Interviewer: The starting design is a nanobody against human tyrosine-protein phosphatase non-receptor type 20 (PTPN20).

Target: IMQEFMALELKNLPGEFNSGNQPSNREKNRYRDILPYDSTRVPLGKSKDYINASYIRIVNCGEEYFYIATQGPLLSTIDDFWQMVLENNSNVIAMITREIEGGIIKCYHYWPISLKKPLELKHFRVFLENYQILQYFIIRMFQVVEKSTGTSHSVKQLQFTKWPDHGTPASADSFIKYIRYARKSHLTGPMVVHCSAGIGRTGVFLCVDVVFCAIVKNCSFNIMDIVAQMREQRSGMVQTKEQYHFCYDIVLEV

Nanobody: QVQLVETGGGLVQPGGSLRLSCTASGFTFSSYRMNWVRQAPGKGLEWLSGISSSGGSTDYEDSVKGRFTISRDNAKNTLYLQMNSLQPDDTAVYFCAKEGSWTLDSYPDYFDSWGQGTQVTVSS

In silico complex, binder last:
């Protein structure tokens, strides 16, 4: 396991970060050194505007699993985030962080605060229709209305709230249920998955989701291969050896 | 048929106590994790506490830790919630909820059965 992670760390991947490094886009990045590759970044609109987000396509046993891996939105990027979700027709957002962890802001509160007051965006209005606060995650149902057409889009956000400040969850069972519930909820477009930087916890989610889909279909899988595919499309996916080991730990629990 | 019946709600003064009971039938009660949840007026559903099938492990939402105690009596098919130091913000309908059976190829709702709920009102 550790030799596999070291091999992934030593692999020299070609790719460029020109869009994320442009001076006009610096304020759109939560972390200056965590950027999407130019070739796989998610463009916004006709002008292909910048957001710190990457398309991830993982192939296993002839099946393709499609995601958007992204950072936790900043105050200045909330409009861009919702535009990305809607332009890609995504109906599931998996959020694997609390807004504040250890006194540090990890992600801005990018959704409507209450059932009464919608979030007003430039082209959209986002309503919180209902929510359920469960032991390990929060389910939020949003209705997003496009102002120009009146067309409605339903989006389900699933926020995992029990990832520890240090290491990985002690209860693999809760995270497994979270991932499978997210997969059950998926109907259209890529799943949008984010944590703070969009590479660590996000990478674990993507890896384990693919593995469980493979197990259900009686298909083979290789965790090292899955992580390698992700890293070709967004740099540094599955950030630490503890996170990599956790991918194996979760699968062996099954 | 699975049935869960909550009792013990009522009107209580701030700082008071109530003990909720949930009688279960129609399934092997001792085989399932059980939970208490509540819904305040105009609010979403809120998980409060859970207890393992044997009763050996309990968990609590942070705002109720130290005030609420979950327990179960598997011989009587009954789940309990002892609520102490009640405050007006605890006013809600309280539900007993059975956690669903989970497998990799099954995607149940998080809770697969609920009681009718019992009203708890905390006012001076």

How does it sit?

Designer: Every structure and binding effect here is computed, not measured. Numbering runs sequentially along each chain, not by an antibody scheme.

The nanobody's framework residues Leu45 and Trp47 pair backbone to backbone with the target strand carrying Tyr131 and Ile133. Its CDR3 loop lays Trp102, Leu104 and Tyr107 against the target's helices, while Glu99 and Asp109 form salt bridges with target Lys177 and Lys184, respectively.

Interviewer: Is mutating the binder's Trp102 to Ile harmful or helpful?

Designer: Very harmful, according to the prediction. Tryptophan rests against target Ile176, Lys177 and Arg180, whereas the isoleucine variant cannot be placed reliably on the target. The broad ring probably covers those long side chains in a way isoleucine cannot.

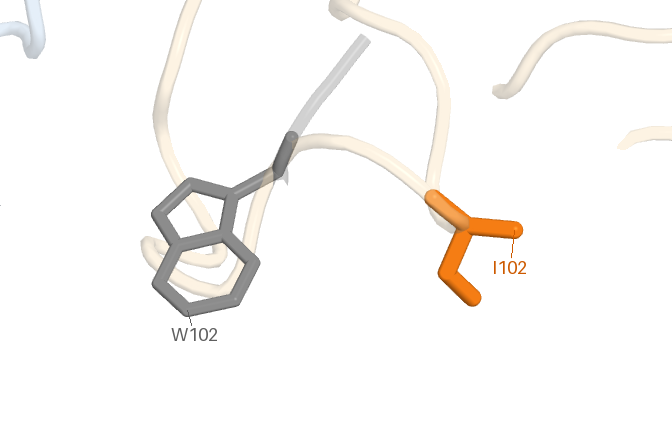
Trp102 to Ile, with the old binder laid onto the new pose; old side chains are gray, new ones orange and target residues, where drawn, blue. In every panel, a dashed line is a polar contact in that particular model; the text counts only contacts that most of the models share.

Interviewer: How do Leu45 to Arg and Tyr107 to Ile together affect the bound state?

Designer: It is predicted to be greatly stabilised, making this variant the current lead. Arg45 keeps the strand pairing, which uses only its backbone, but loses leucine's contact with target Gln132. Ile107, like tyrosine, lies against target Arg180 and Lys184 and keeps a backbone hydrogen bond to the lysine. These contacts don't explain the gain, and neither mutation can be credited alone.

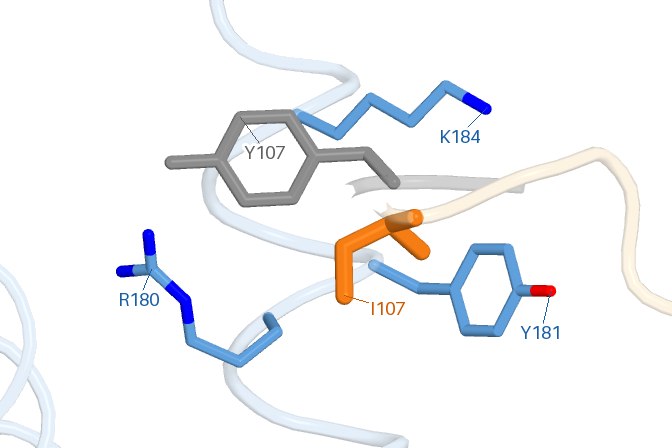
Tyr107 to Ile, beside target Arg180, Tyr181 and Lys184.

Interviewer: Are Gln87 to Lys and Ile107 to Leu expected to increase affinity?

Designer: No, a decrease is expected. Framework position 87 makes no lasting target contact either way, and leucine keeps isoleucine's partners, so the cause is unclear.

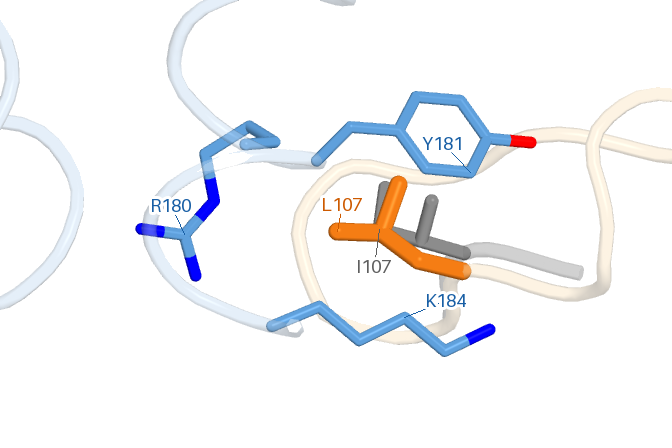
Ile107 to Leu, beside target Arg180, Tyr181 and Lys184.

Interviewer: Does Lys43 to Glu harm or help?

Designer: Neither, the prediction suggests, so the current lead stays. This framework lysine only grazes target Leu115 and Tyr131. Glutamate gains a hydrogen bond to that tyrosine, but may merely be trading away a bond to water.

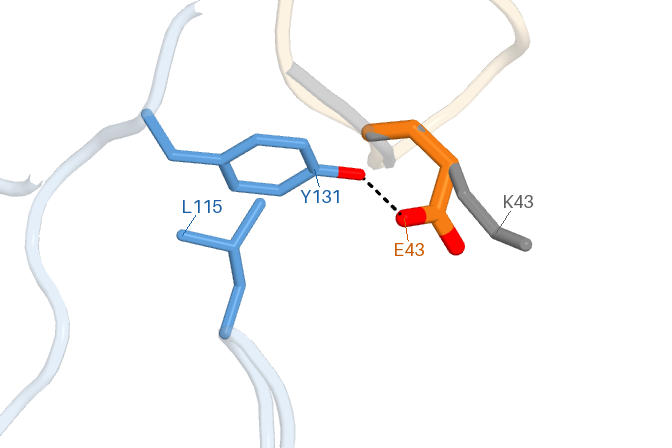
Lys43 to Glu, near target Leu115 and Tyr131.

Interviewer: What do Leu104 to Trp and Ile107 to Asn do to the bound state?

Designer: The modelled complex is greatly destabilised. Tryptophan still reaches the target's hydrophobic patch around Ile215 and picks up Val254, but loses Phe212. Asparagine hydrogen-bonds to target Lys184 but gives up the packing against it and Arg180. New hydrogen bonds appear elsewhere, yet binder Arg45 loses its pairing with target Tyr131, and binder Trp102 leaves target Ile176. Extra bulk at 104, polarity at 107, or both may disturb the fit.

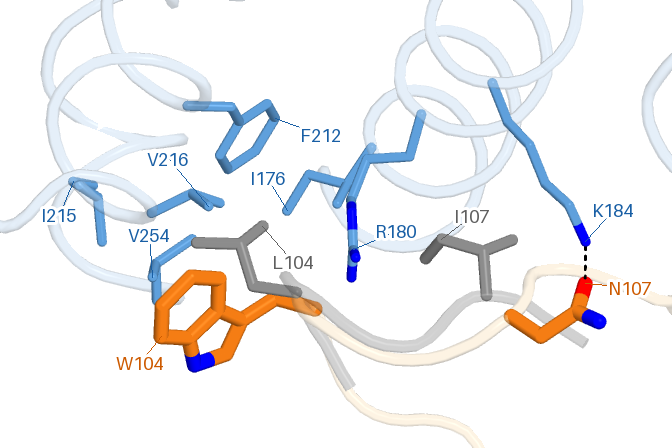
Leu104 to Trp and Ile107 to Asn, with target residues including Arg180, Lys184, Phe212 and Ile215.

Interviewer: Should Thr23 to Ala, Asn35 to Ser and Lys43 to Glu raise affinity?

Designer: No, a slight decrease is expected. Neither framework position 23 nor CDR1 position 35 steadily touches the target, before or after. Glu43 again bonds to target Tyr131, while binder Asp59 stops packing against target Gln135, which might contribute to the loss.

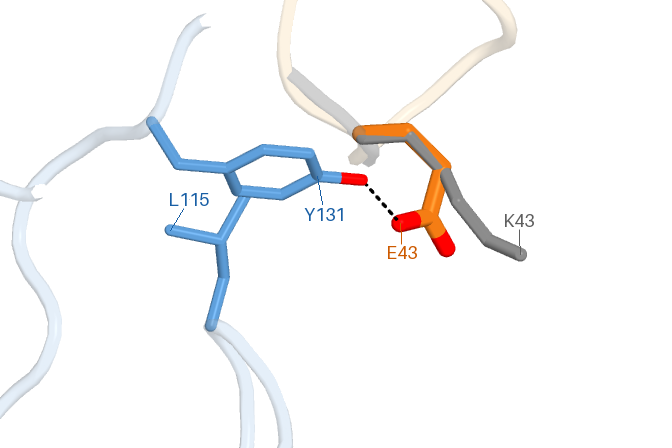
Lys43 to Glu, with target Leu115 and Tyr131.

Interviewer: Are Ala75 to Val and Asp105 to Tyr harmful or helpful?

Designer: Slightly helpful in the prediction, and both pass into the current lead. Framework position 75 stays off the interface. In CDR3, both residues at 105 lean on target Val216. A ring plausibly suits that nonpolar neighbour better than a carboxylate, although its effect isn't isolated.

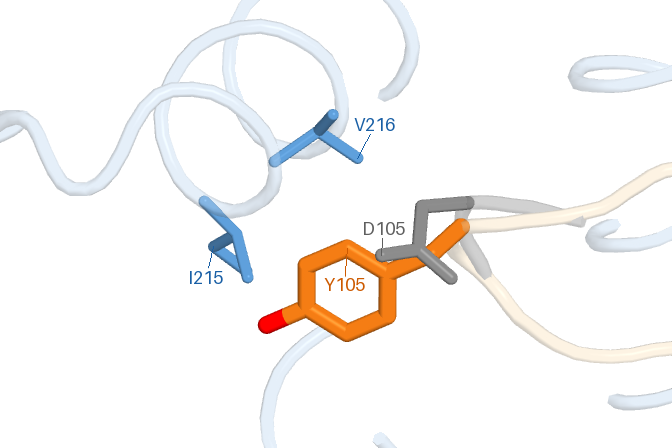
Asp105 to Tyr, beside target Ile215 and Val216.

Interviewer: How does the bound state respond to Ser71 to Ala, Gln87 to Lys and Ile107 to Leu?

Designer: It is computed to be essentially unaltered, so none is kept. The two framework positions have no steady target partner. Leucine preserves isoleucine's contacts with target Arg180, Tyr181 and Lys184, and binder Tyr110 gains one with target Lys177, without evident net benefit.

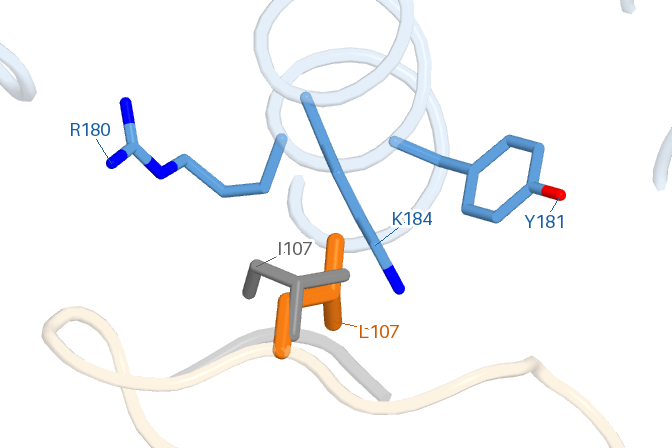
Ile107 to Leu, with target Arg180, Tyr181 and Lys184.

Interviewer: Is higher affinity expected from Ile107 to Gln with Pro108 to Glu?

Designer: No, slightly lower affinity is expected. Glutamine holds target Lys184 but no longer packs against Arg180 or Tyr181, and binder Leu104 loses its backbone bond to that arginine. Binder Glu108 and Asp109 gain backbone bonds to target Tyr181, and binder Arg45 engages target Gln132. The lost contacts may outweigh these additions.

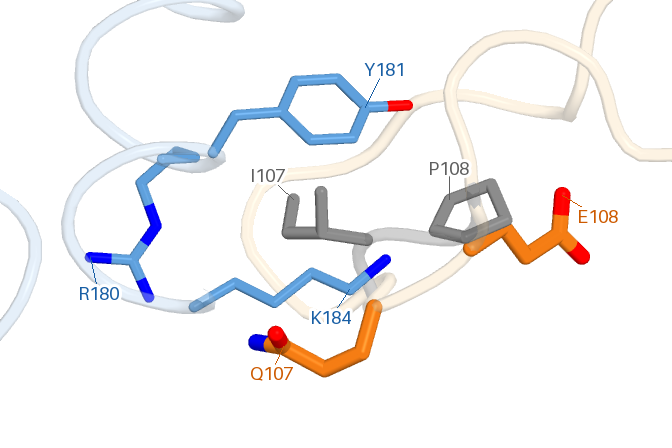
Ile107 to Gln and Pro108 to Glu, beside target Arg180, Tyr181 and Lys184.

Interviewer: Do Lys43 to Glu, Leu48 to Val and Ile107 to Leu help or harm?

Designer: Neither, by the prediction, and the current lead stands. Glu43 bonds to target Tyr131, framework position 48 has no lasting contact, and leucine packs as isoleucine does. Binder Leu104 and Pro108 lose backbone bonds to target Arg180 and Lys184, respectively.

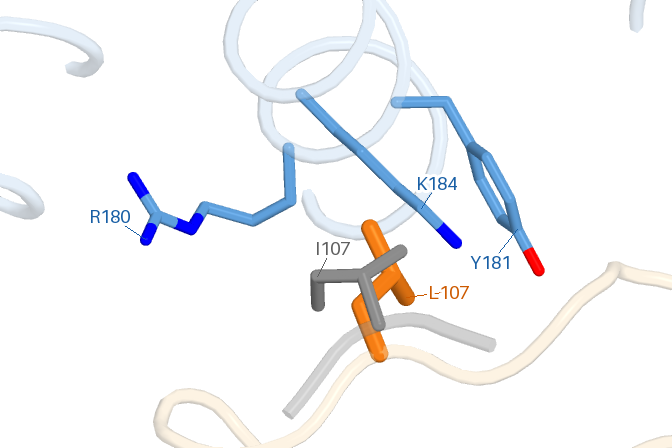
Ile107 to Leu, near target Arg180, Tyr181 and Lys184.

Interviewer: How would you characterise the impact of Gln82 to Leu, Pro88 to Ser and Ile107 to Leu?

Designer: The modelled bound state is about as stable as before, so nothing carries forward. Neither framework position engages the target. Leu107 misses target Tyr181 here but retains Arg180 and Lys184.

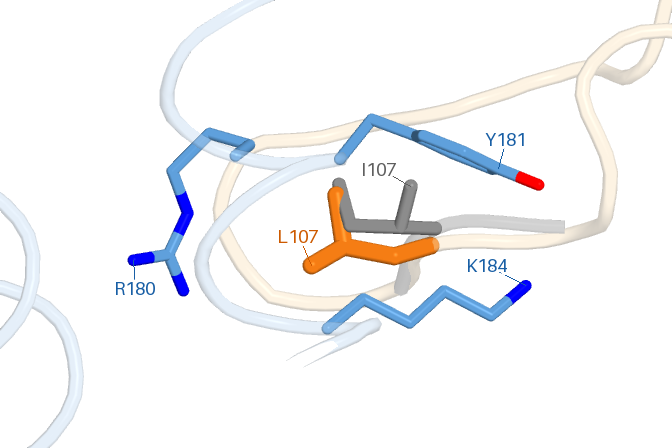
Ile107 to Leu, alongside target Arg180, Tyr181 and Lys184.

Interviewer: Are Thr23 to Ala, Lys43 to Glu, Ser101 to Arg and Ile107 to Leu expected to increase affinity?

Designer: Yes, a slight increase is expected, and all four join the current lead. Glu43 bonds to target Tyr131, Leu107 keeps isoleucine's contacts, and binder Tyr110 reaches target Lys177. Each feature also appears in variants that bring no gain, so the contacts leave this one unexplained. Only Arg101, in CDR3, is a new mutation, but it isn't tried alone, and positions 23 and 101 have no steady target contact before or after.

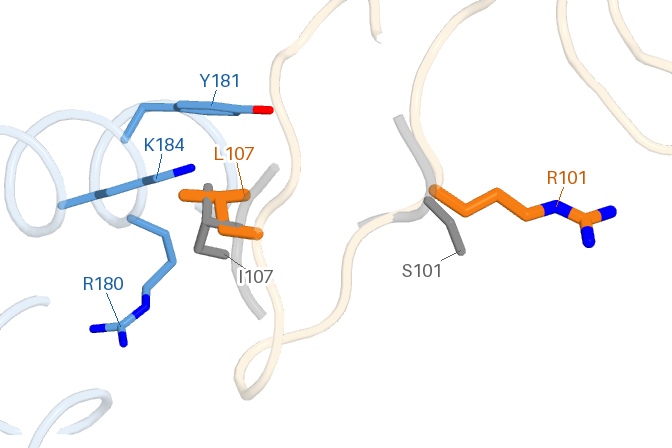
Ile107 to Leu and Ser101 to Arg, with target Arg180, Tyr181 and Lys184.

Interviewer: Is Tyr105 to Phe harmful or helpful?

Designer: Apparently neither, as modelled, so tyrosine stays. Both rings rest on target Val216, suggesting the hydroxyl is dispensable. Binder Tyr110 loses its contact with target Lys177 at no obvious cost.

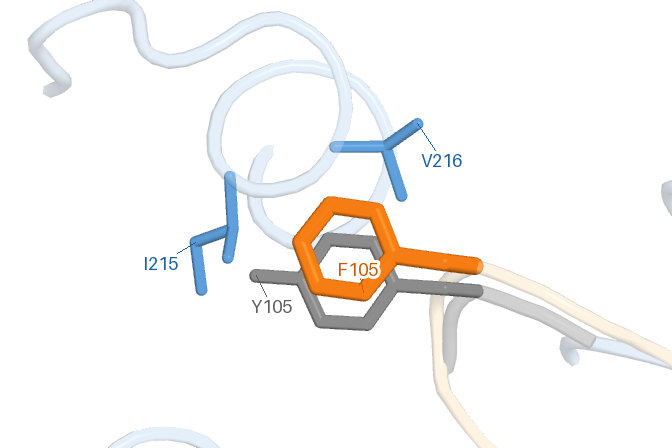
Tyr105 to Phe, beside target Ile215 and Val216.

Interviewer: What is the impact of Leu104 to Met and Leu107 to Tyr on the bound state?

Designer: It is predicted to be destabilised. Methionine gains target Val216 and a backbone bond to Arg180, but stops packing against Arg180 and Phe212. Tyrosine adds a hydrogen bond to target Arg180 but loses Tyr181. Although neighbouring loop residues gain contacts too, the two leucines seem to fit better as a pair.

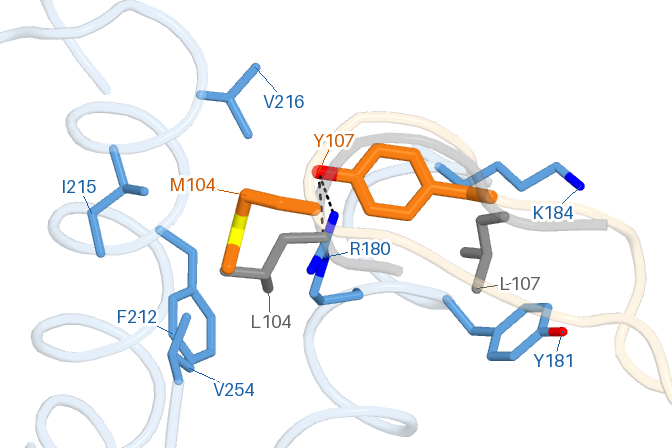
Leu104 to Met and Leu107 to Tyr, with target residues including Arg180, Tyr181, Phe212 and Val216.

Interviewer: Which design comes out best overall?

Designer: The one combining Thr23 to Ala, Lys43 to Glu, Leu45 to Arg, Ala75 to Val, Ser101 to Arg, Asp105 to Tyr and Tyr107 to Leu. It is predicted to bind far better than the start, with a confidently modelled interface.

Its sequence: QVQLVETGGGLVQPGGSLRLSCAASGFTFSSYRMNWVRQAPGEGREWLSGISSSGGSTDYEDSVKGRFTISRDNVKNTLYLQMNSLQPDDTAVYFCAKEGRWTLYSLPDYFDSWGQGTQVTVSS

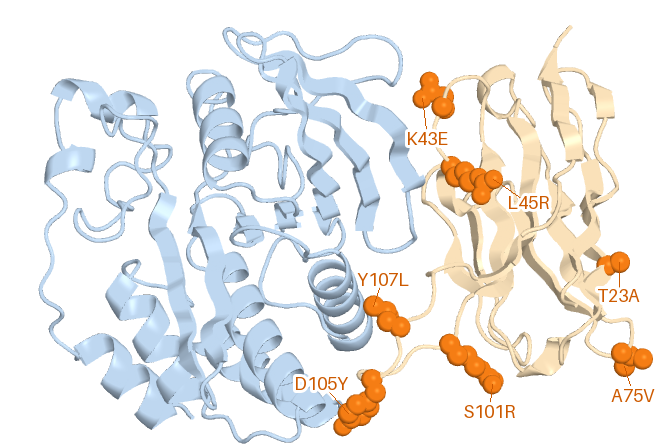
The whole final complex, with the target pale blue, the binder pale orange and side chains that differ from the start as orange spheres.

Interviewer: So what does this target want from a binder?

Designer: The predictions favor a binder that pairs with the target's strand through the backbone at 45 and 47 and covers its helices with CDR3. The best design also keeps hydrogen bonds from Arg33 and Asp59 to target Gln135, Glu99's salt bridge, and Tyr110 and Phe111 against target Leu134, though no variant tests these residues.

Within CDR3, they favor tryptophan at 102, leucine at 104 reaching target Phe212, isoleucine or leucine at 107 and, more tentatively, an aromatic ring at 105. Arg45 is worth keeping, since it arrives with Ile107 in the largest gain.

They argue against shrinking 102 to isoleucine and, on the evidence of combined mutations, against bulkier or longer side chains at 104 and polar ones at 107. Extra hydrogen bonds appear to be a poor trade for close nonpolar packing, even beside the target's charged Arg180 and Lys184.